A binder for this site on a bacterial nucleotidyltransferase had to cover a chemically mixed surface, where valines, prolines and a methionine lay among charged side chains and exposed backbone. The problem was to bury the greasy parts while leaving the polar groups with partners. All structures and binding effects described here were computed, not measured.

The target sequence: MSVFEPIFELLNVAGVRYVVVGGLATVLHGYARLTADVDLAVDLAPQEAMKMIQVLVGKGFRPQVPVMPEQFADPAARELWLREKHMRAFSLVDSTNPMRVIGLLLKLEVPFEGLWSRSQEVLLNRTKIRIASIDDLITLKRRAGRPQDLVDIEQLEAIRRRKEDH

The starting design, an 81-residue helical minibinder: MTVEEKMREIAEKVVKKVIKENLAGRKPKIEDLTPEEIHELRMEFFIKAEELHPEFSRDELQELIKIFHDVLRDVLDRLNQ

Co-folded model of the target and the binder:
Amino acid sequence: MSVFEPIFELLNVAGVRYVVVGGLATVLHGYARLTADVDLAVDLAPQEAMKMIQVLVGKGFRPQVPVMPEQFADPAARELWLREKHMRAFSLVDSTNPMRVIGLLLKLEVPFEGLWSRSQEVLLNRTKIRIASIDDLITLKRRAGRPQDLVDIEQLEAIRRRKEDH
Amino acid sequence: MTVEEKMREIAEKVVKKVIKENLAGRKPKIEDLTPEEIHELRMEFFIKAEELHPEFSRDELQELIKIFHDVLRDVLDRLNQ
């Protein structure tokens, strides 16, 4: 996942708070599986959501759906996307490297301050990034309930048990 | 057929329609297209995929779009053989 390191460096320099969730966070807790995507929880307060969008757009990311990226910061737009378009994540693709796709959660099942305070720093190569705690990942994946999420929950629970035994 | 294989089949069919409707018989290699042109084709792909598959949620369309660039490259390469 080193292709994403420059993006995390930019987010860190800009002071944007994010928590890595989904498959990448699961892998970084020690479960070996292939994942191509980066999913982020961000503070959905309009000003904070706009900071995330400005960094991504400035790096050349564009939405994969025909909307203005700034609409991510608008609570009404996010609500419309959730309810009427059945969209839970807002995906942006790097115009210069189409393998780089970032998904932003449109709704947080766990309040952002909690995700943030329980998150942990890990290294992605030479860059510190914040990943969700095992407990929060399990909570998020249980709410999503997709087949891969259920597999990931079993692995996360096994990792948690190993840590508790020490 | 796996989910990934089904997605690729769908994406290829949609890409072929997008090429036919938007490139007017030209057969560029993907390297001949600017990032702006590729983005325009990506948006046309979204519109066409949504038309052909109204049962797909936007999450499903965004998963389908993730393979758009690879499928576009493969189809354009075959047209140039």
């Amino acid at each position: 996942m080193s292709v994403f390191e420059p993006i995390f460096e930019l987010l860190n320099v800009a002071g944007v708070r994010y928590v890595v969730v989904g498959g990448l966070a699961t892998v970084l807790h020690g479960y070996a599986r292939l994942t191509a995507d980066v999913d982020l929880a961000v503070d959905l307060a309009p000003q904070e959501a706009m900071k995330m969008i400005q960094v991504l757009v400035g790096k050349g990311f564009r939405p994969q759906v025909p909307v203005m990226p700034e609409q991510f910061a608008d609570p009404a737009a996010r609500e419309l996307w959730l309810r009427e378009k059945h969209m839970r994540a807002f995906s942006l693709v790097d115009s210069t490297n189409p393998m780089r796709v970032i998904g932003l959660l449109l709704k947080l099942e766990v309040p952002f301050e909690g995700l943030w305070s329980r998150s942990q720093e890990v290294l992605l190569n030479r860059t510190k990034i914040r990943i969700a705690s095992i407990d929060d990942l399990i909570t998020l994946k249980r709410r999503a309930g997709r087949p891969q999420d259920l597999v990931d929950i079993e692995q996360l629970e096994a990792i948690r048990r190993r840590k508790e035994d020490h | 057929m796996t989910v990934e294989e089904k997605m690729r089949e769908i994406a290829e069919k949609v890409v072929k329609k997008v090429i036919k409707e938007n490139l007017a018989g030209r057969k560029p290699k993907i390297e001949d297209l600017t990032p702006e042109e590729i983005h325009e084709l990506r948006m046309e792909f979204f519109i066409k995929a949504e038309e052909l598959h109204p049962e797909f949620s936007r999450d499903e369309l965004q998963e389908l779009i993730k393979i758009f660039h690879d499928v576009l490259r493969d189809v354009l390469d075959r047209l140039n053989q």

Each round made one edit to the binder and compared it with the running best, initially the starting design.

Round 1 tried p.Phe46Tyr in helix 2, where the phenyl ring rested on target Val65 and Pro66. All told, the variant was predicted to bind much more weakly. No reliable pose emerged, perhaps because the added hydroxyl was costly to bury against nonpolar side chains.

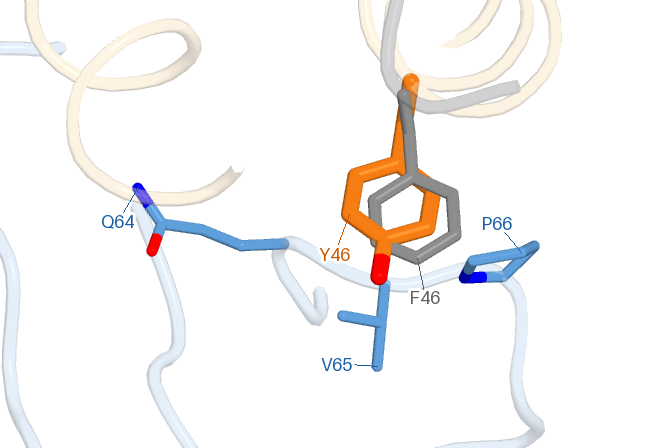
Binder edit p.Phe46Tyr near target Val65 and Pro66, with the old side chain gray, the new one orange and target residues blue. These views use one predicted model apiece and draw its polar contacts as dashes; the text goes by what most predictions agree on, which may be fewer bonds.

Round 2 tested p.Lys66Tyr in helix 3. The lysine formed a salt bridge with target Asp37 and lay against target Val101. In the evaluation, this edit badly hurt predicted binding. The complex could not be modelled with confidence; a rigid ring may have fitted poorly where a flexible polar chain had been.

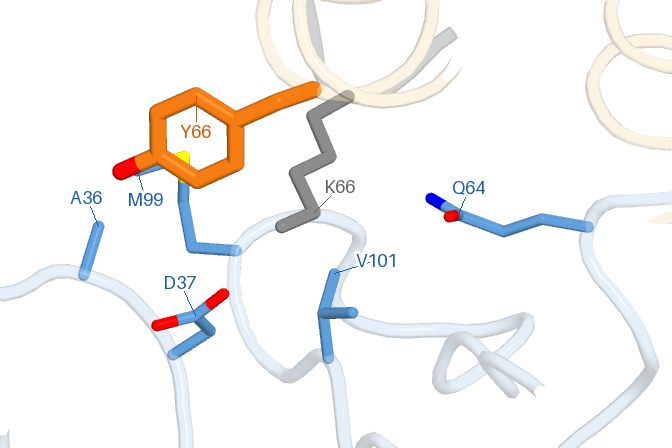
Edit p.Lys66Tyr near target Asp37, Gln64 and Val101.

Round 3 made p.Arg58Lys in helix 3. The arginine leaned on target Lys85 and Met87 and shared a backbone hydrogen bond with that lysine, despite their like charges. The computed verdict was greatly reduced binding. No dependable pose was found. Lysine kept the charge but lacked the flat guanidinium group, which may have supplied useful packing.

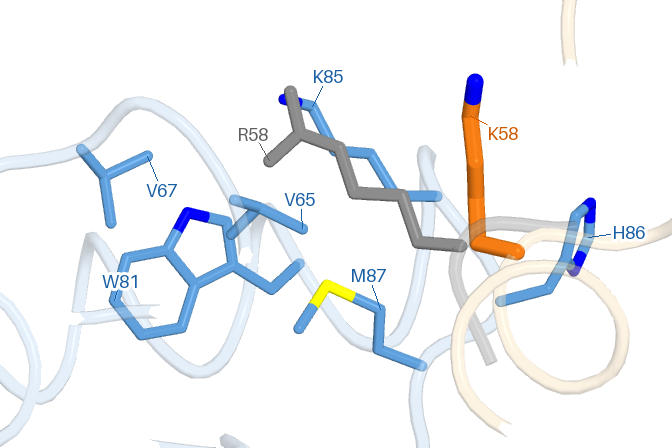
Edit p.Arg58Lys near target Lys85 and Met87.

Round 4 introduced p.Met43Ile in helix 2, where methionine lay across target Gln64, Val65 and Pro66. Overall, the variant was expected to bind far more weakly. Its placement was uncertain. Although also hydrophobic, the shorter, branched isoleucine probably could not follow this loop as methionine did.

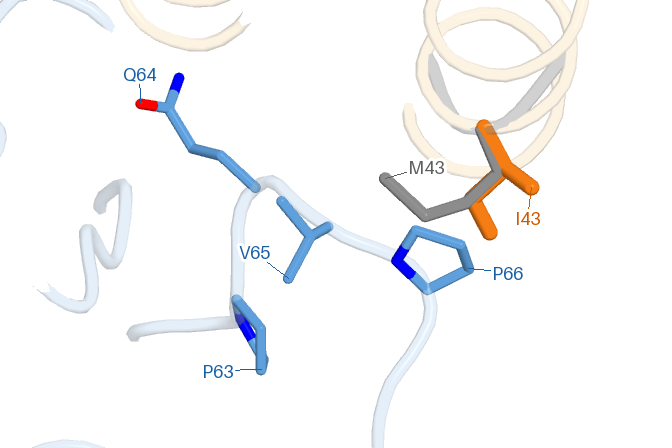
Edit p.Met43Ile, laid onto the earlier pose, near target Gln64, Val65 and Pro66.

Round 5 brought p.Arg42Ser to a helix 2 residue that packed against target Val93. This edit sharply harmed modelled binding. It gave no trustworthy pose, and serine was presumably too short to reach the valine.

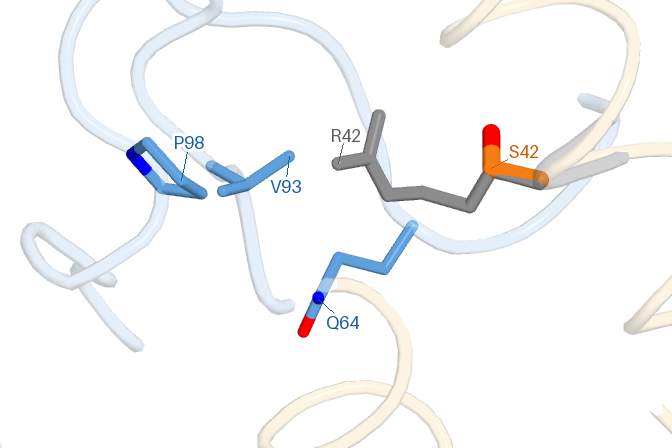
Edit p.Arg42Ser, laid onto the earlier pose, near target Val93.

Round 6 returned to the ring covering target Val65 and Pro66 with p.Phe46Trp. The predicted verdict was much poorer binding. The model settled on no clear arrangement. Together with the tyrosine result, this suggested a space suited to a plain phenyl ring, without extra bulk or polarity.

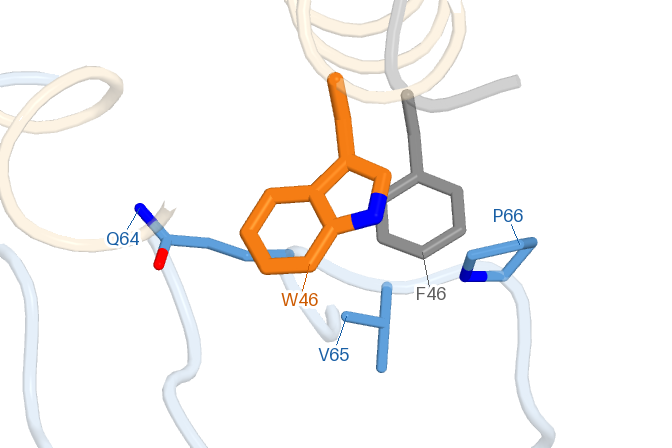
Edit p.Phe46Trp near target Val65 and Pro66.

Round 7 tried p.Arg58Gln at the contact with target Lys85 and Met87. On balance, the variant was predicted to bind far less well. Its pose was unreliable. Removing the like charge was evidently not enough, possibly because glutamine offered less packing surface.

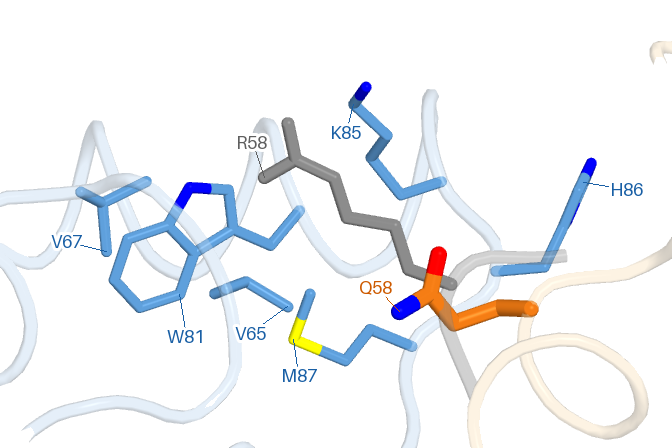
Edit p.Arg58Gln near target Lys85 and Met87.

Round 8 tested p.Ser57Thr in the loop before helix 3, where serine touched target His86. The edit neither helped nor hurt predicted binding appreciably and was not kept. Threonine made the same contact, so its extra methyl group apparently added little.

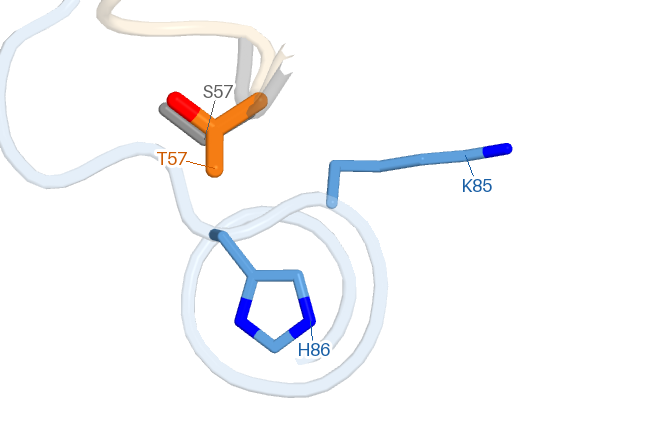
Edit p.Ser57Thr near target Lys85 and His86.

Round 9 made p.Arg42Tyr, replacing the arginine beside target Val93. The computed verdict was a steep loss of binding. No convincing pose resulted. Since both a small residue and an aromatic one had fared badly, arginine's flexible reach or its charge may have mattered.

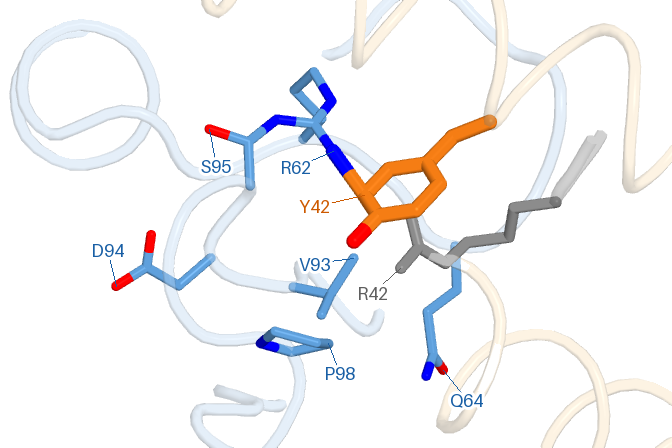
Edit p.Arg42Tyr near target Arg62, Val93 and Pro98.

Round 10 introduced p.Ile65Ser in helix 3, where isoleucine pressed against target Gln64. All told, the variant was predicted to bind more strongly, and it became the running best. Serine only grazed the glutamine, while binder Glu36 lost its salt bridge to target Arg62 and binder Gln62 lost contact with target Met87. These contacts did not explain the gain, though a small polar residue may have been an easier neighbor for the target's amide.

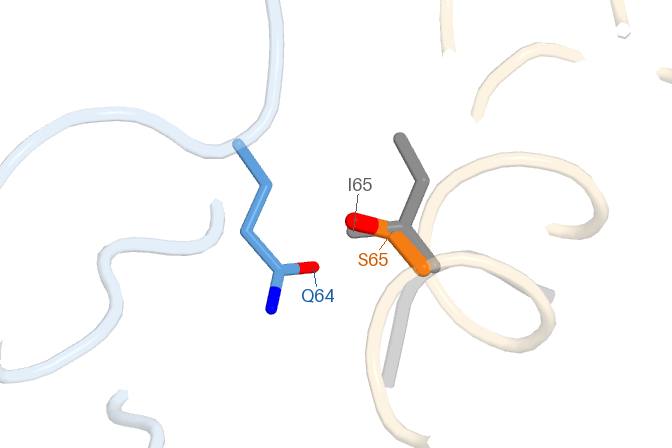
Edit p.Ile65Ser near target Gln64.

Round 11 tried p.Met7Gln in helix 1, at a residue with no lasting target contact. This edit severely hurt modelled binding. The pose became uncertain, which interface contacts could not explain; the methionine may have supported the binder's own fold.

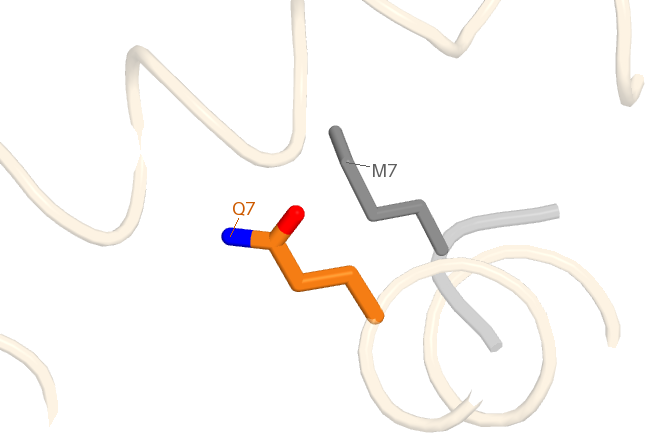
Edit p.Met7Gln, with no target residue close enough to be drawn.

Round 12 tested p.Ser57Pro at the loop position touching target His86. The predicted verdict was improved binding, and the edit joined Ser65 in the running best. Proline kept the contact, and binder Asp59 gained a backbone hydrogen bond to the same histidine. Binder Gln62 regained target Met87, and binder Ser65 hydrogen-bonded to target Gln64. Unlike threonine, proline tightly restricts the backbone, which probably steadied the start of helix 3.

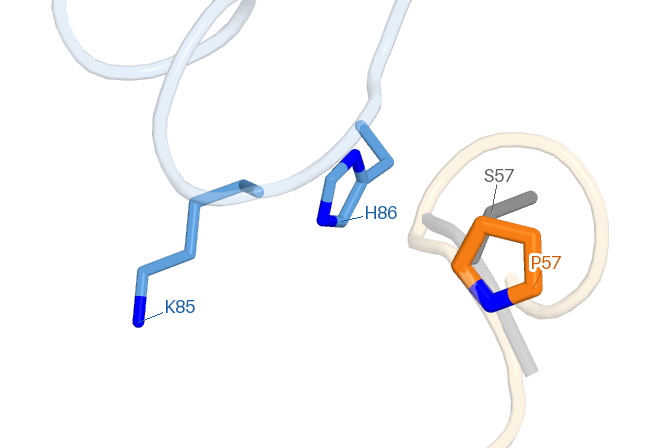
Edit p.Ser57Pro near target Lys85 and His86.

Round 13 made p.His39Asp in helix 2, where histidine lay against target Arg62. Overall, the variant was expected to bind much more weakly. It had no reliable pose. Aspartate offered an opposite charge, but presumably could not replace the ring's packing against the arginine.

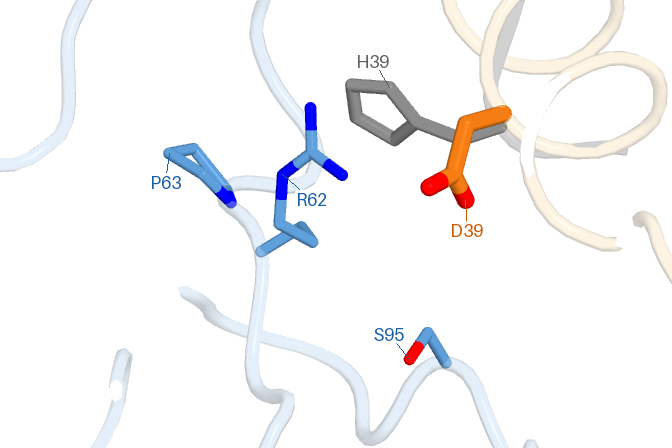
Edit p.His39Asp, laid onto the earlier pose, near target Arg62.

Round 14 introduced p.Lys66Leu. The lysine then paired with target Asp37, touched target Val101 and made a hydrogen bond involving its backbone to target Gln64. The edit did heavy damage to predicted binding. Leucine retained only the valine contact, and binder Ser65 stopped packing on target Gln64, although binder Ile47 reached target Pro66. A hydrocarbon side chain probably left the nearby polar groups poorly satisfied.

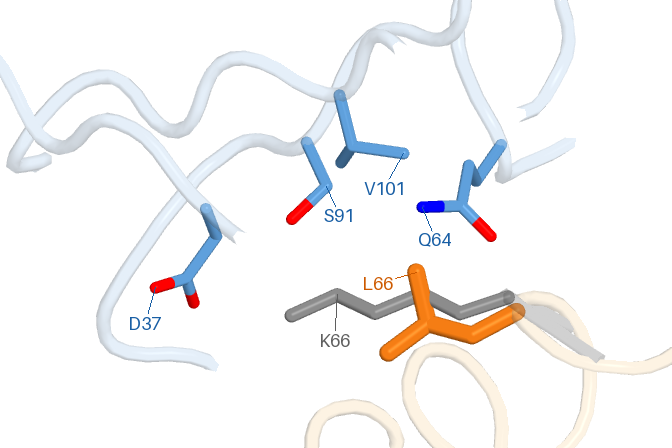
Edit p.Lys66Leu near target Asp37, Gln64 and Val101.

Round 15 tried p.Arg58Trp, again at the arginine resting on target Lys85 and Met87. The computed verdict was greatly improved binding, and the edit was added to the running best. Tryptophan kept both contacts and the backbone bond to the lysine, and also reached target Val65 and Val67, while binder Asp59 lost its backbone bond to target His86. The broad indole likely covered a hydrophobic patch that lysine and glutamine could not, and it also removed the charge repulsion.

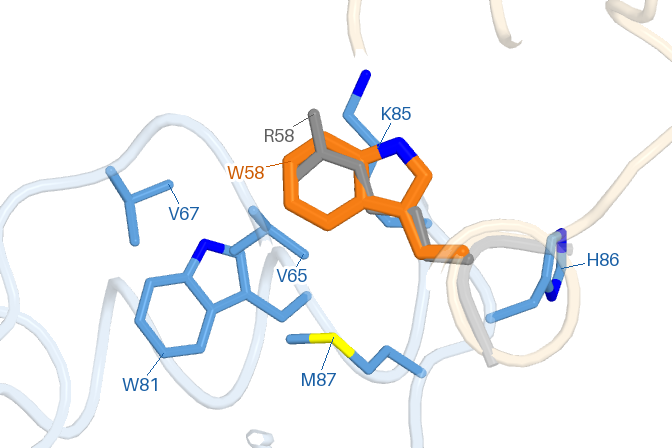
Edit p.Arg58Trp near target Val65, Val67, Lys85 and Met87.

Round 16 tested p.Lys66Asp, reversing the binder's charge in the salt bridge with target Asp37. All told, the variant was predicted to bind about as well, and it was not adopted. The bridge disappeared, but the aspartate and binder Arg42 each gained a hydrogen bond to target Gln64. Set beside tyrosine and leucine, this suggested that a strongly polar side chain mattered more than positive charge, although those edits were tested in earlier backgrounds.

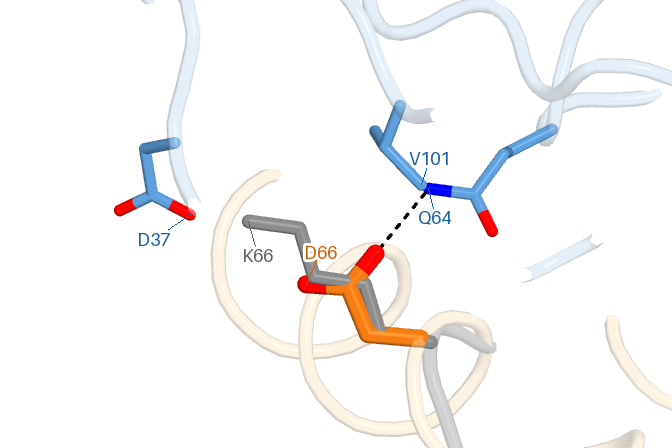
Edit p.Lys66Asp near target Asp37 and Gln64.

Round 17 made p.Gln62His in helix 3. The glutamine packed against target Val65, Met87 and Ser91 and hydrogen-bonded to the backbone of target Ala89 and Ser91. This edit strongly impaired modelled binding. Histidine bonded to target Gln64 and Ser91 but lost the valine, methionine and alanine contacts. Binder Ser65 also let go of target Gln64, though binder Asp59 recovered its bond to target His86. The ring probably could not match the way glutamine's amide paired with the strand backbone.

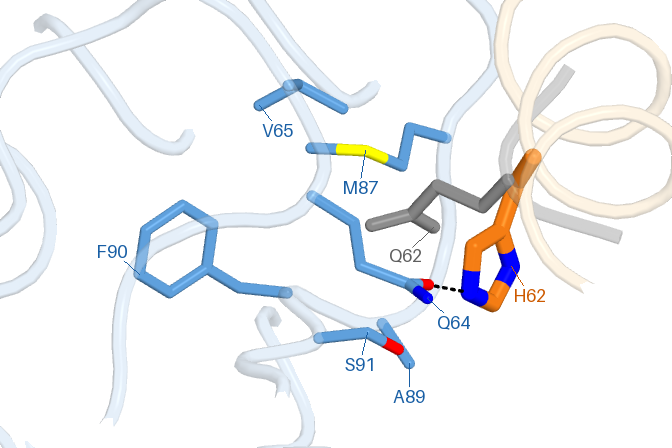
Edit p.Gln62His near target Gln64, Met87, Ala89 and Ser91.

Round 18 introduced p.Pro35Glu in helix 2, where proline touched target Ser95. The predicted verdict was essentially unchanged binding, so the proline stayed. Glutamate touched target Ser95 and Thr96, binder Glu36 and His39 made polar contacts with target Arg62, and binder Asp59 packed on target Arg88. The added contacts brought no clear gain, perhaps because exposed polar pairings compete with water.

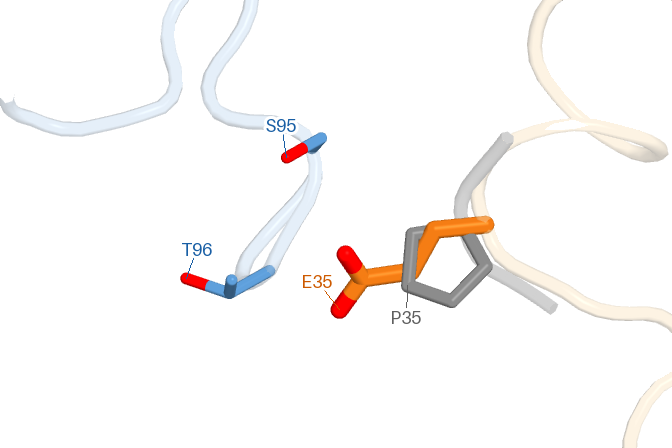
Edit p.Pro35Glu near target Ser95 and Thr96.

The best design overall carried p.Ser57Pro/p.Arg58Trp/p.Ile65Ser. It had a confidently modelled interface and was predicted to bind far better than the start.

The final sequence: MTVEEKMREIAEKVVKKVIKENLAGRKPKIEDLTPEEIHELRMEFFIKAEELHPEFPWDELQELSKIFHDVLRDVLDRLNQ

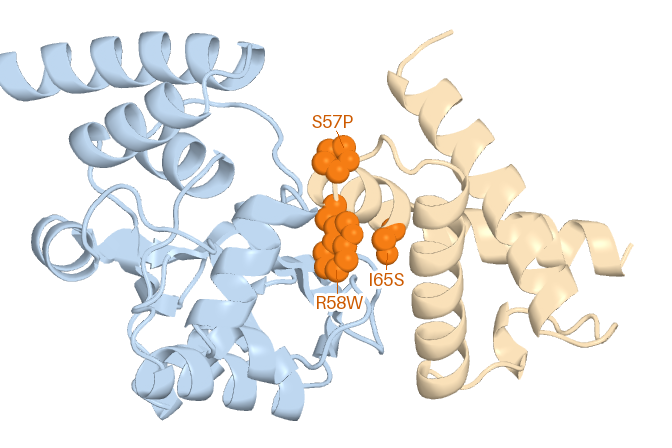
The final complex, with the target pale blue, the binder pale orange and the side chains that differ from the start as orange spheres.

The predictions favored close hydrophobic cover of the target's Val65–Val67 loop and Met87, supplied by a broad tryptophan at binder position 58, a flexible methionine at 43 and a plain phenylalanine at 46. Around this core, they favored binder Gln62 for bonding to the target's strand backbone, a rigid proline at 57, a small polar serine at 65 and a strongly polar residue at 66. Binder His39 against target Arg62, binder Arg42 against target Val93 and binder Met7 away from the interface were best left alone. The models disfavored larger rings at binder position 46, branching at 43, lysine or glutamine at 58, histidine at 62, and leucine or tyrosine at 66.